Designing a minibinder for a putative quinol monooxygenase

The target is a putative quinol monooxygenase from Campylobacter curvus, or possibly one domain of it. The site combines a helical surface with a neighboring strand, and the binder is a helical protein of 94 residues.

Target sequence: MRTRRHTHSTERAHIGESELIRSKISPASLFNLVKVSIAPQNAAKFSQIVNEEIHKTMEKEPNVLAIYALNLKDAPNEWIFFEIYADEAAYEAYRGMPHFRAYIEQSKDMVVRKEFIKIKNLISISKGAFAG

Starting binder: MSKEEKFIENFVKKKSEVLKELFPDPKKRRKFARKLAKALFEAAKEKSQEEREKKVRKFLEENVKGKNAEEVVERIINQTLNYGYDMYLLSKDE

Structure prediction before any mutation:
Amino acid sequence: MRTRRHTHSTERAHIGESELIRSKISPASLFNLVKVSIAPQNAAKFSQIVNEEIHKTMEKEPNVLAIYALNLKDAPNEWIFFEIYADEAAYEAYRGMPHFRAYIEQSKDMVVRKEFIKIKNLISISKGAFAG
Amino acid sequence: MSKEEKFIENFVKKKSEVLKELFPDPKKRRKFARKLAKALFEAAKEKSQEEREKKVRKFLEENVKGKNAEEVVERIINQTLNYGYDMYLLSKDE
Repeated sequence: MRTRRHTHSTERAHIGESELIRSKISPASLFNLVKVSIAPQNAAKFSQIVNEEIHKTMEKEPNVLAIYALNLKDAPNEWIFFEIYADEAAYEAYRGMPHFRAYIEQSKDMVVRKEFIKIKNLISISKGAFAG
Repeated sequence: MSKEEKFIENFVKKKSEVLKELFPDPKKRRKFARKLAKALFEAAKEKSQEEREKKVRKFLEENVKGKNAEEVVERIINQTLNYGYDMYLLSKDE
């Protein structure tokens, strides 16, 4: 969760300054936890493709709130993706975008296994980027 | 070959392994994989993830039996539903 700065009076910086905060996580938000196994010969190429797609996503898709892409230290062909979408509609729209479909096309023959993991409970607490 | 048949053959080639526990016999596994792929293709026509999942779950519940069927159904959904939809979207681009 997050904020913006208001005027300085006798109070500290205010939370909720909307121009500094894009879409927020809400009860409608969608969280995907995905395990992906890559064919070993494609590990470096897949890493490059994922990095490029995540950059495009963060540039183009304001309702894709975060993508954490984790490559495992002792299993370089294994990835975990934790993805945060403003809601289900944001996820559906993202899957239809040309840059995402190009990513799927480029990576489809590199992926040996992809498994979505159901999340029972989510506890999301972090230090904010905005002081407030 | 039709878009549906291409989708089915690709699914059988790439994803039959998810059915290995349910169908250890490769021949039976491929036959069921084709039926599942057809169900995934039809489900992909639904506009929401919830409706797509509901259709595939119904197919699997009608075809997967046994005391641990619920767990097997869930595992298959988790490995095939989103893959199927993404492949479906690619097939429409062609």

On the target, the helical part of the site runs from Glu88 to Lys108 and the strand from Val112 to Phe116, flanked by Val111 and Lys118. The binder approaches mainly with helices 3 and 4. All structures and effects here come from computer prediction, not from measurement. Each mutant is built on and compared with the reference, the best design so far, which is initially the starting binder. Replacements always refer to the binder.

1. Gln79Asp/Tyr85Leu is predicted to weaken binding greatly. In the reference, these helix 4 residues lie against the target's Glu115 and Arg95, respectively; the mutant cannot be placed reliably at all. Aspartate may be repelled by Glu115, and leucine offers Arg95 no flat ring, but the replacements cannot be judged separately.

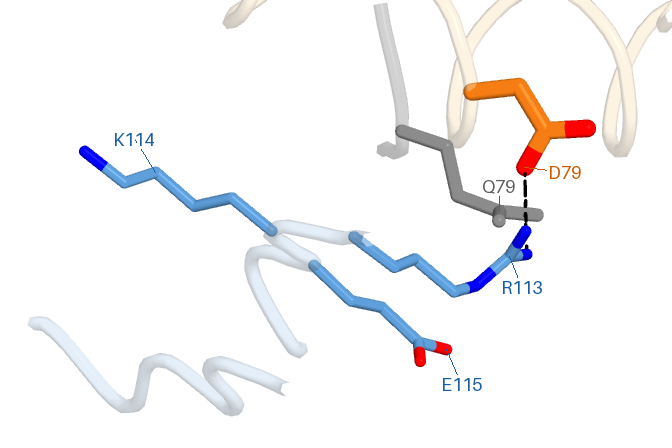
Gln79Asp near the target's Arg113, Lys114 and Glu115, with the old side chain gray, the new one orange and target residues blue. Here and below, any dashes link polar atoms that lie close in one sampled model; only those that persist from model to model count as bonds in the text.

2. Glu4Ser/Lys15Phe outperforms the reference in silico and is carried forward. Both positions are in helix 1. Neither new residue touches the target consistently, and the old Lys15 only grazes the target's Lys114. The benefit may be indirect: binder Lys14 trades a salt bridge with the target's Asp109 for hydrogen bonds to the backbone of Lys108 and Val111, while binder Asn78 gains a hydrogen bond to the target's Lys118.

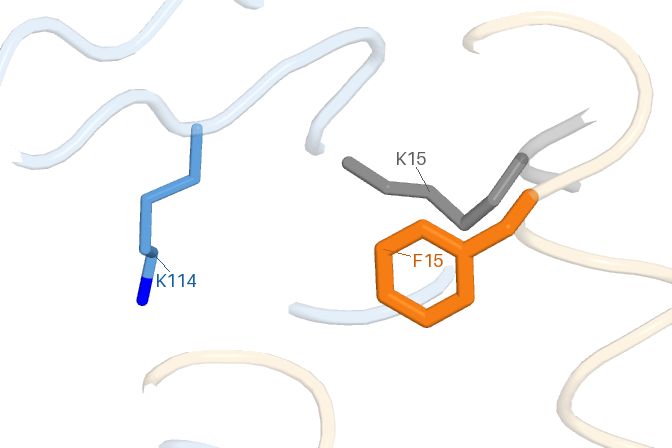
Lys15Phe with the target's Lys114.

3. For Lys14Gln/Arg52Glu/Leu89Tyr, predicted affinity is much lower. Gln14 loses the lysine's hydrogen bonds to the target backbone. In helix 3, charge reversal at 52 exchanges a salt bridge with the target's Glu92 for one with Arg95. In helix 4, Tyr89 leaves the leucine's contact with Arg95 for the target's Gly96 and Arg101. The new contacts apparently fail to repay the losses, though no single replacement can be blamed.

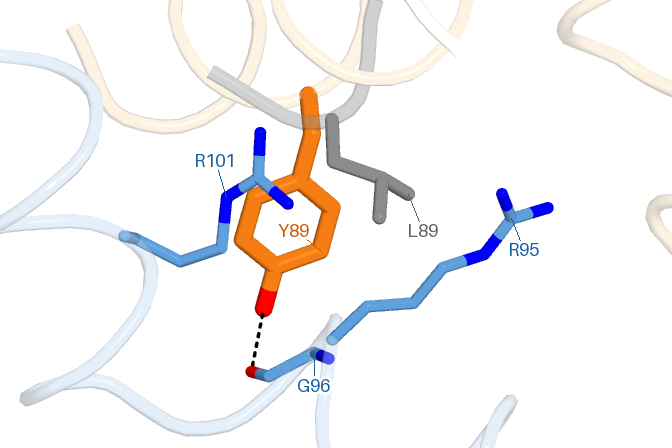
Leu89Tyr with the target's Arg95, Gly96 and Arg101.

4. Lys45Glu has a positive predicted effect and becomes part of the reference. Neither side chain at this helix 2 position makes a lasting contact with the target, so contacts do not explain the gain. A more negative binder might suit a site rich in lysine and arginine, but that is conjecture.

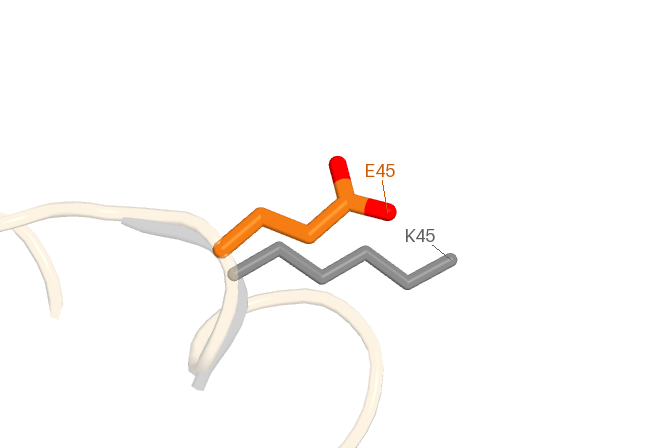
Lys45Glu, with no target residue close enough to be drawn.

5. Glu53Thr/Asn82Pro underperforms badly in silico. Thr53, in helix 3, gives up the salt bridge to the target's Lys118. Pro82 still touches the target's Phe116, and now Lys114 and Glu115 too, but the main-chain hydrogen bond to Arg95 is gone. Proline also lacks an amide hydrogen and may distort helix 4, so either replacement could contribute.

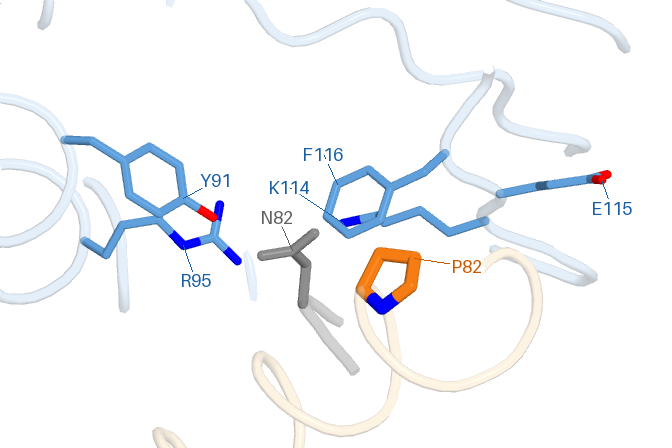
Asn82Pro with the target's Tyr91, Arg95, Lys114, Glu115 and Phe116.

6. Ser48Thr/Arg75Met/Gln79Leu is predicted to strengthen binding, and all three replacements are kept. In the loop before helix 3, Thr48 rests against the target's Glu88, which serine only brushed. Met75, in helix 4, lightly touches the target's Arg113 and Glu115. Leu79 forgoes glutamine's hydrogen bond to Arg113 but stays against both residues, and binder Val18 now meets Arg113 too. Plausibly, nonpolar groups cover the hydrocarbon stems of these charged side chains well; each replacement's share is unknown.

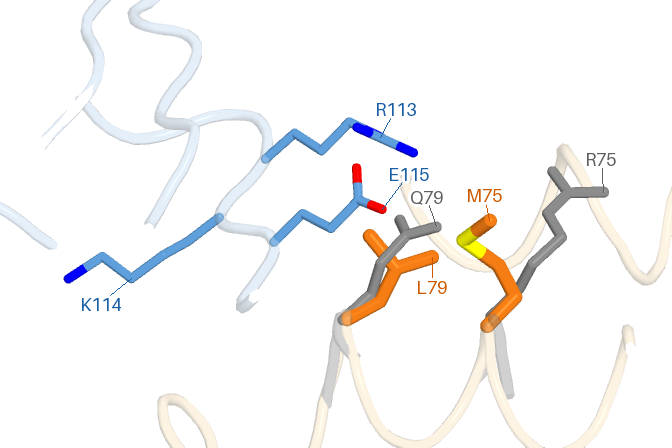
Gln79Leu and Arg75Met with the target's Arg113, Lys114 and Glu115.

7. The predicted effect of Asp86Asn is strongly negative. This helix 4 aspartate forms a salt bridge with the target's Arg95 while lying against Phe100 and Ile104. Asparagine keeps the packing but offers Arg95 only a neutral hydrogen bond. Because the side chains are nearly identical in shape, the charge is probably what matters.

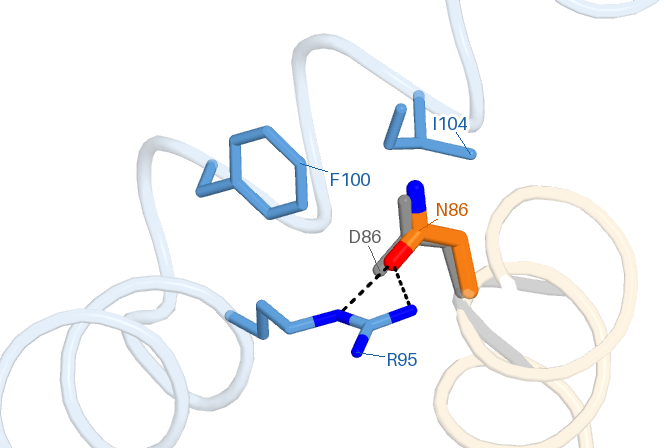
Asp86Asn with the target's Arg95, Phe100 and Ile104.

8. Tyr83Gln/Tyr85Gln gives far lower predicted affinity. In the reference, Tyr83 of helix 4 covers the target's Val111 and Lys114, and Tyr85 lies against Arg95. Neither glutamine holds a contact, and the binder shifts on the target. The broad, rigid rings seem to seat the helix in a way flexible amides cannot.

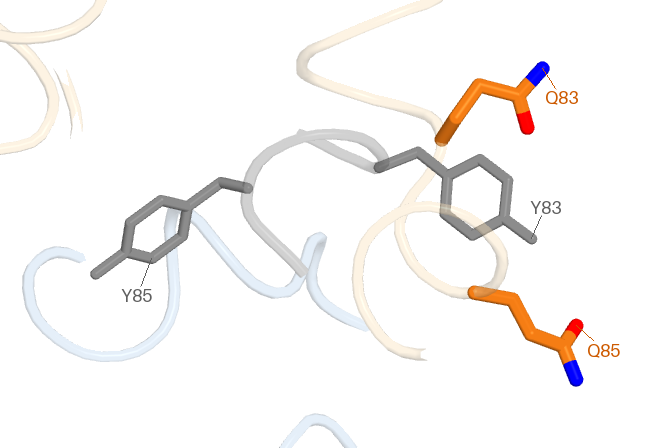
Tyr83Gln/Tyr85Gln, with the old binder laid onto the new pose and no target residue near enough to be drawn.

9. Leu90Tyr is expected to weaken binding sharply. Near the end of helix 4, leucine fits against the target's Arg101, Ile104 and Glu105. Tyrosine keeps the latter two and hydrogen-bonds to Lys108, but leaves Arg101, while binder Asn82 loses a hydrogen bond to the target's Tyr91. The longer ring probably fits this patch less well, despite its new bond.

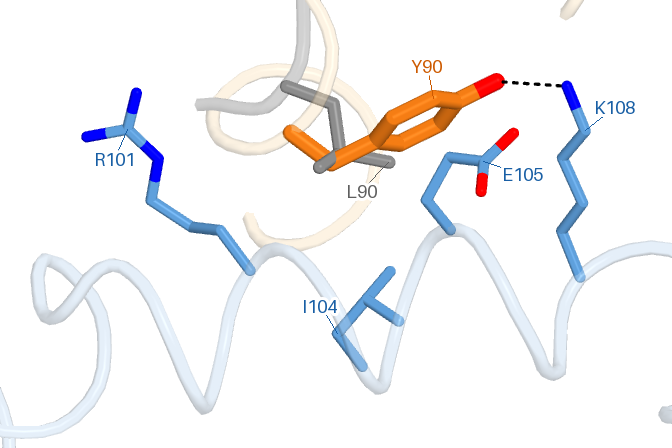
Leu90Tyr with the target's Arg101, Ile104, Glu105 and Lys108.

10. With Tyr85Phe, the predicted effect is large and negative. Tyrosine lies against the target's Arg95, whereas the mutant yields no dependable binding arrangement. Only a hydroxyl has been removed, so an aromatic ring alone appears insufficient. The reference shows no persistent hydrogen bond from that hydroxyl to the target, leaving its role unexplained.

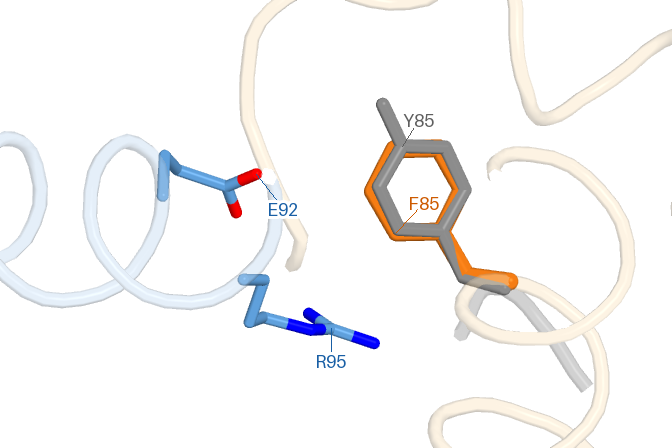
Tyr85Phe with the target's Glu92 and Arg95.

11. Gln49Trp/Leu79Asp/Asn82Trp underperforms the reference by a wide margin in silico. Gln49, in helix 3, hydrogen-bonds to the target's Glu88, Glu92 and Arg95, and Asn82 to Tyr91 and Arg95. In the mutant the binder moves: Trp49 lands on the target's Phe116, Trp82 on Val111 and Lys114, and Asp79 pairs with Arg113. The bulky rings probably cannot fit into the original polar network.

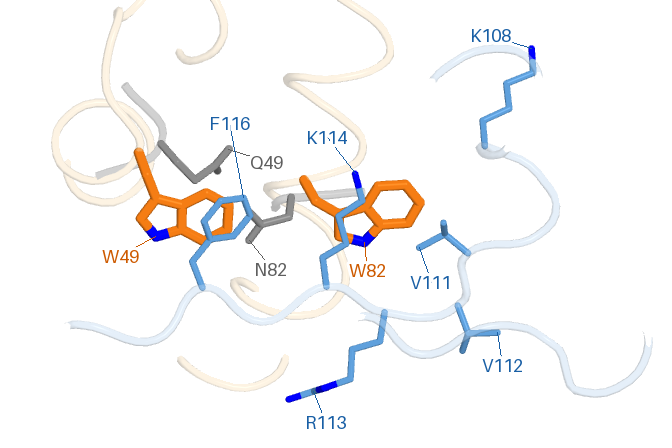
Asn82Trp and Gln49Trp, with the old binder laid onto the new pose, near the target's Val111, Lys114 and Phe116.

12. Asn78Arg leaves predicted affinity essentially unchanged and is not adopted. This helix 4 position exchanges a hydrogen bond to the target's Lys118 for a salt bridge with Glu115. Both versions pack against the target's Phe116 and bond to it backbone to backbone, which may explain the tolerance.

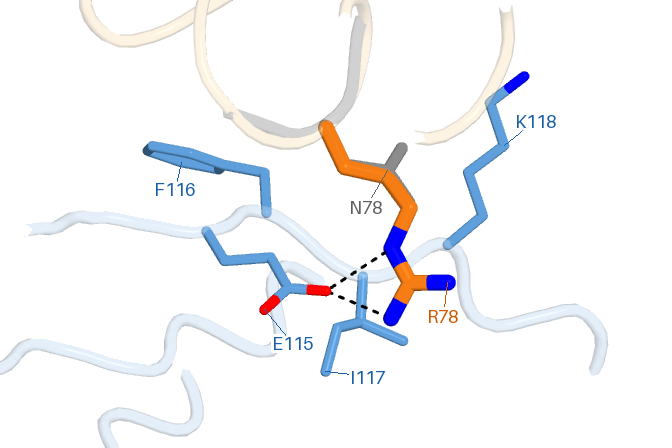
Asn78Arg with the target's Glu115, Phe116, Ile117 and Lys118.

13. Predicted affinity is much lower for Tyr83Phe/Leu90Ala. Phe83 preserves the contacts with the target's Val111 and Lys114, but Ala90 loses Arg101 and scarcely reaches Ile104 and Glu105. Lost packing at 90 is the likelier cause, although a role for the missing hydroxyl at 83 cannot be excluded.

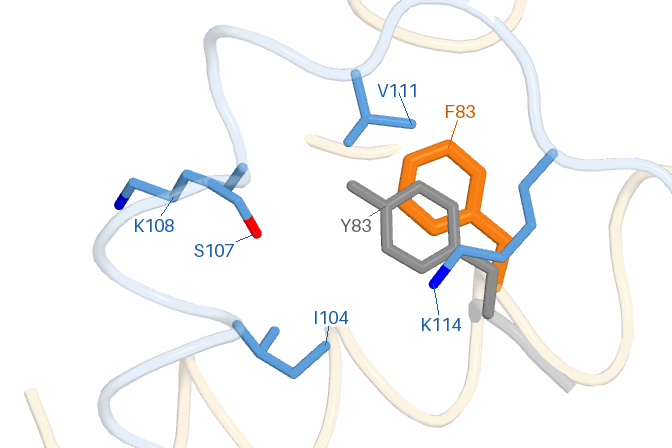
Tyr83Phe with the target's Ile104, Lys108, Val111 and Lys114.

14. Glu53Gln/Asn82Ala/Leu90Trp has a strongly negative predicted effect. No credible complex emerges, so any explanation rests on the reference. Gln53 removes the charge that pairs with the target's Lys118, Ala82 removes the amide beside Tyr91, and Trp90 brings great bulk to the patch around Ile104. Any of these could be costly.

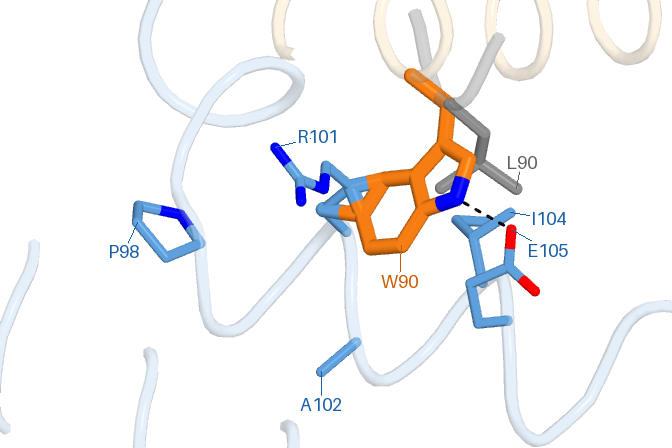
Leu90Trp with the target's Arg101, Ile104 and Glu105.

15. Glu21Ser performs about as well as the reference in silico and is not retained. Helix 1 loses its salt bridge to the target's Arg113, along with the packing of binder Val18 on that residue. These contacts therefore seem dispensable, perhaps because water competes well for a peripheral ion pair.

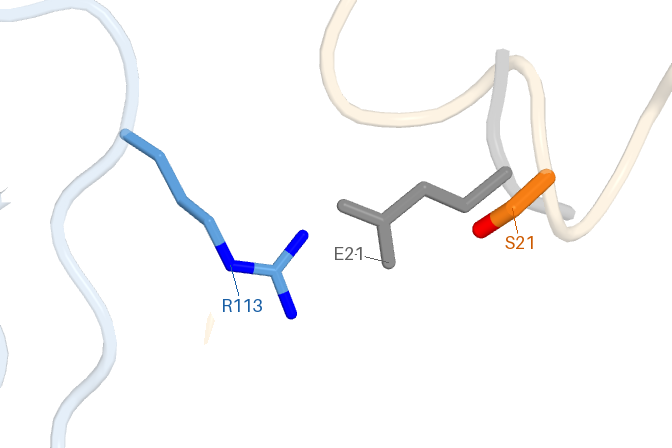
Glu21Ser with the target's Arg113.

16. Glu74Asp/Tyr85Glu/Leu90Lys is predicted to weaken binding severely. The mutant has no trustworthy placement. In the reference, Glu74 of helix 4 hardly meets the target's Lys118, so the other replacements are more suspect. Glu85 could in principle pair with the target's Arg95 but lacks the tyrosine ring, and Lys90 brings positive charge toward Arg101.

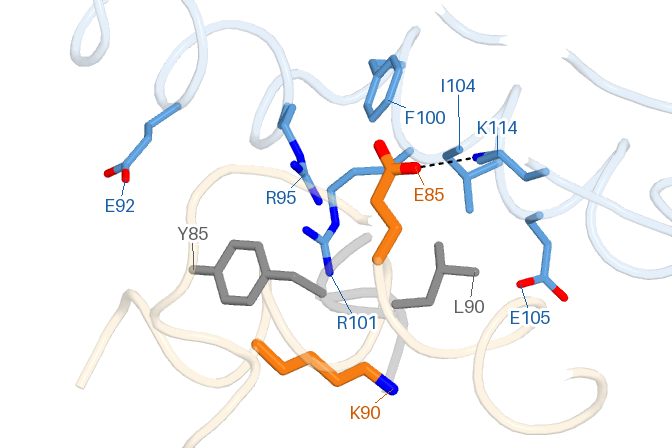
Tyr85Glu and Leu90Lys with the target's Glu92, Arg95, Arg101, Ile104 and Glu105.

17. Glu21Ser/Gln49Arg lowers predicted affinity. Ser21 again releases the target's Arg113, but since that was neutral alone, Arg49 is the probable cause. It forms a salt bridge with the target's Glu88 at the expense of glutamine's hydrogen bonds to Glu88, Glu92 and Arg95. Binder Thr48 and Glu50 also lose their hold on Glu88, suggesting that the long side chain unsettles the start of helix 3.

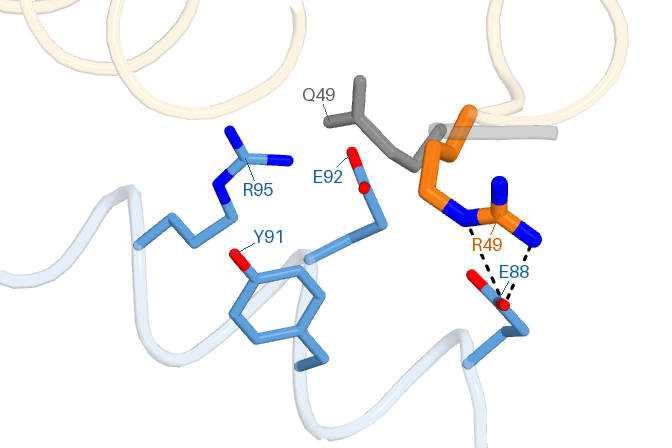
Gln49Arg with the target's Glu88, Tyr91, Glu92 and Arg95.

18. The predicted effect of Glu50Asp is negligible, and the reference stays. This helix 3 residue bonds to the target's Glu88 through its main chain, which aspartate does equally. The shorter side chain no longer brings its negative charge close to Glu88, with no evident benefit.

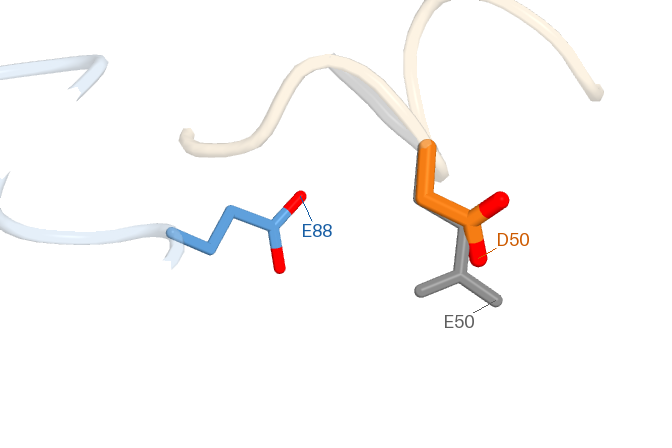
Glu50Asp with the target's Glu88.

19. Gln49Asn/Asn82Asp underperforms in silico. Asn49 keeps the hydrogen bonds to the target's Glu88 and Arg95 but loses the main-chain bond to Glu92. Asp82 reproduces the asparagine's contacts with the target's Tyr91, Arg95 and Phe116, while binder Asn78 and Val18 lose their links to the target's Lys118 and Arg113. Either the shorter reach at 49 or the added charge at 82 could be responsible.

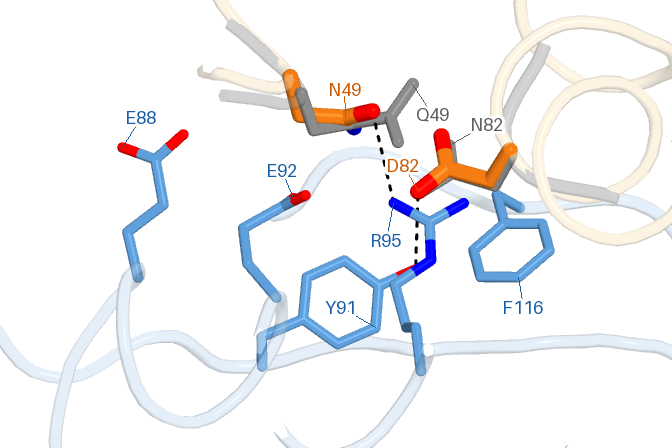
Gln49Asn/Asn82Asp with the target's Glu88, Tyr91, Glu92, Arg95 and Phe116.

The best design is mutant 6, which carries Glu4Ser/Lys15Phe/Lys45Glu/Ser48Thr/Arg75Met/Gln79Leu relative to the start. Its interface is modelled with confidence, and its predicted affinity is far higher than that of the starting binder.

Final binder: MSKSEKFIENFVKKFSEVLKELFPDPKKRRKFARKLAKALFEAAEEKTQEEREKKVRKFLEENVKGKNAEEVVEMIINLTLNYGYDMYLLSKDE

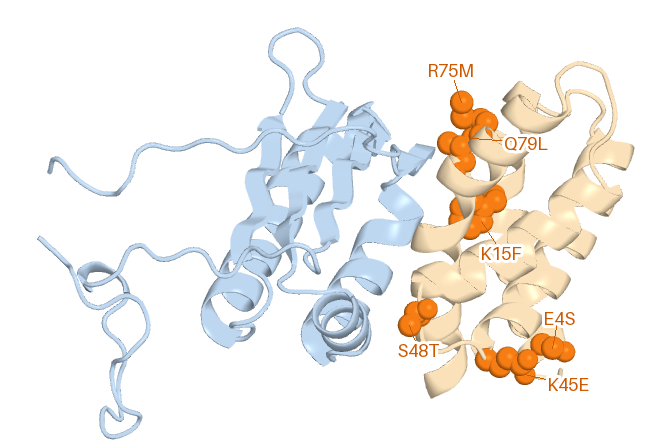
The final complex, with the target pale blue, the binder pale orange and side chains that differ from the start as orange spheres.

For this target, the predictions favor a binder whose helix 4 carries the interface, with support from helix 3. The clearest preferences, each seen in a single replacement, are a negatively charged aspartate at 86 and a tyrosine at 85, both facing the target's Arg95, and leucine at 90 against Arg101, Ile104 and Glu105. Combined replacements also point, less certainly, to glutamine at 49 and asparagine at 82 for the polar network around Arg95, an aromatic ring at 83 over Val111 and Lys114, and glutamate at 53 opposite Lys118.

The predicted gains come from the margins, including threonine at 48 together with nonpolar residues at 75 and 79 beside the target's strand. Binder positions 21, 50 and 78 tolerate the replacements tried. The predictions argue against neutralizing Asp86, altering Tyr85, resizing Leu90, and placing proline or bulky rings in the polar network. A new salt bridge or hydrogen bond is not in itself a reason to expect stronger binding.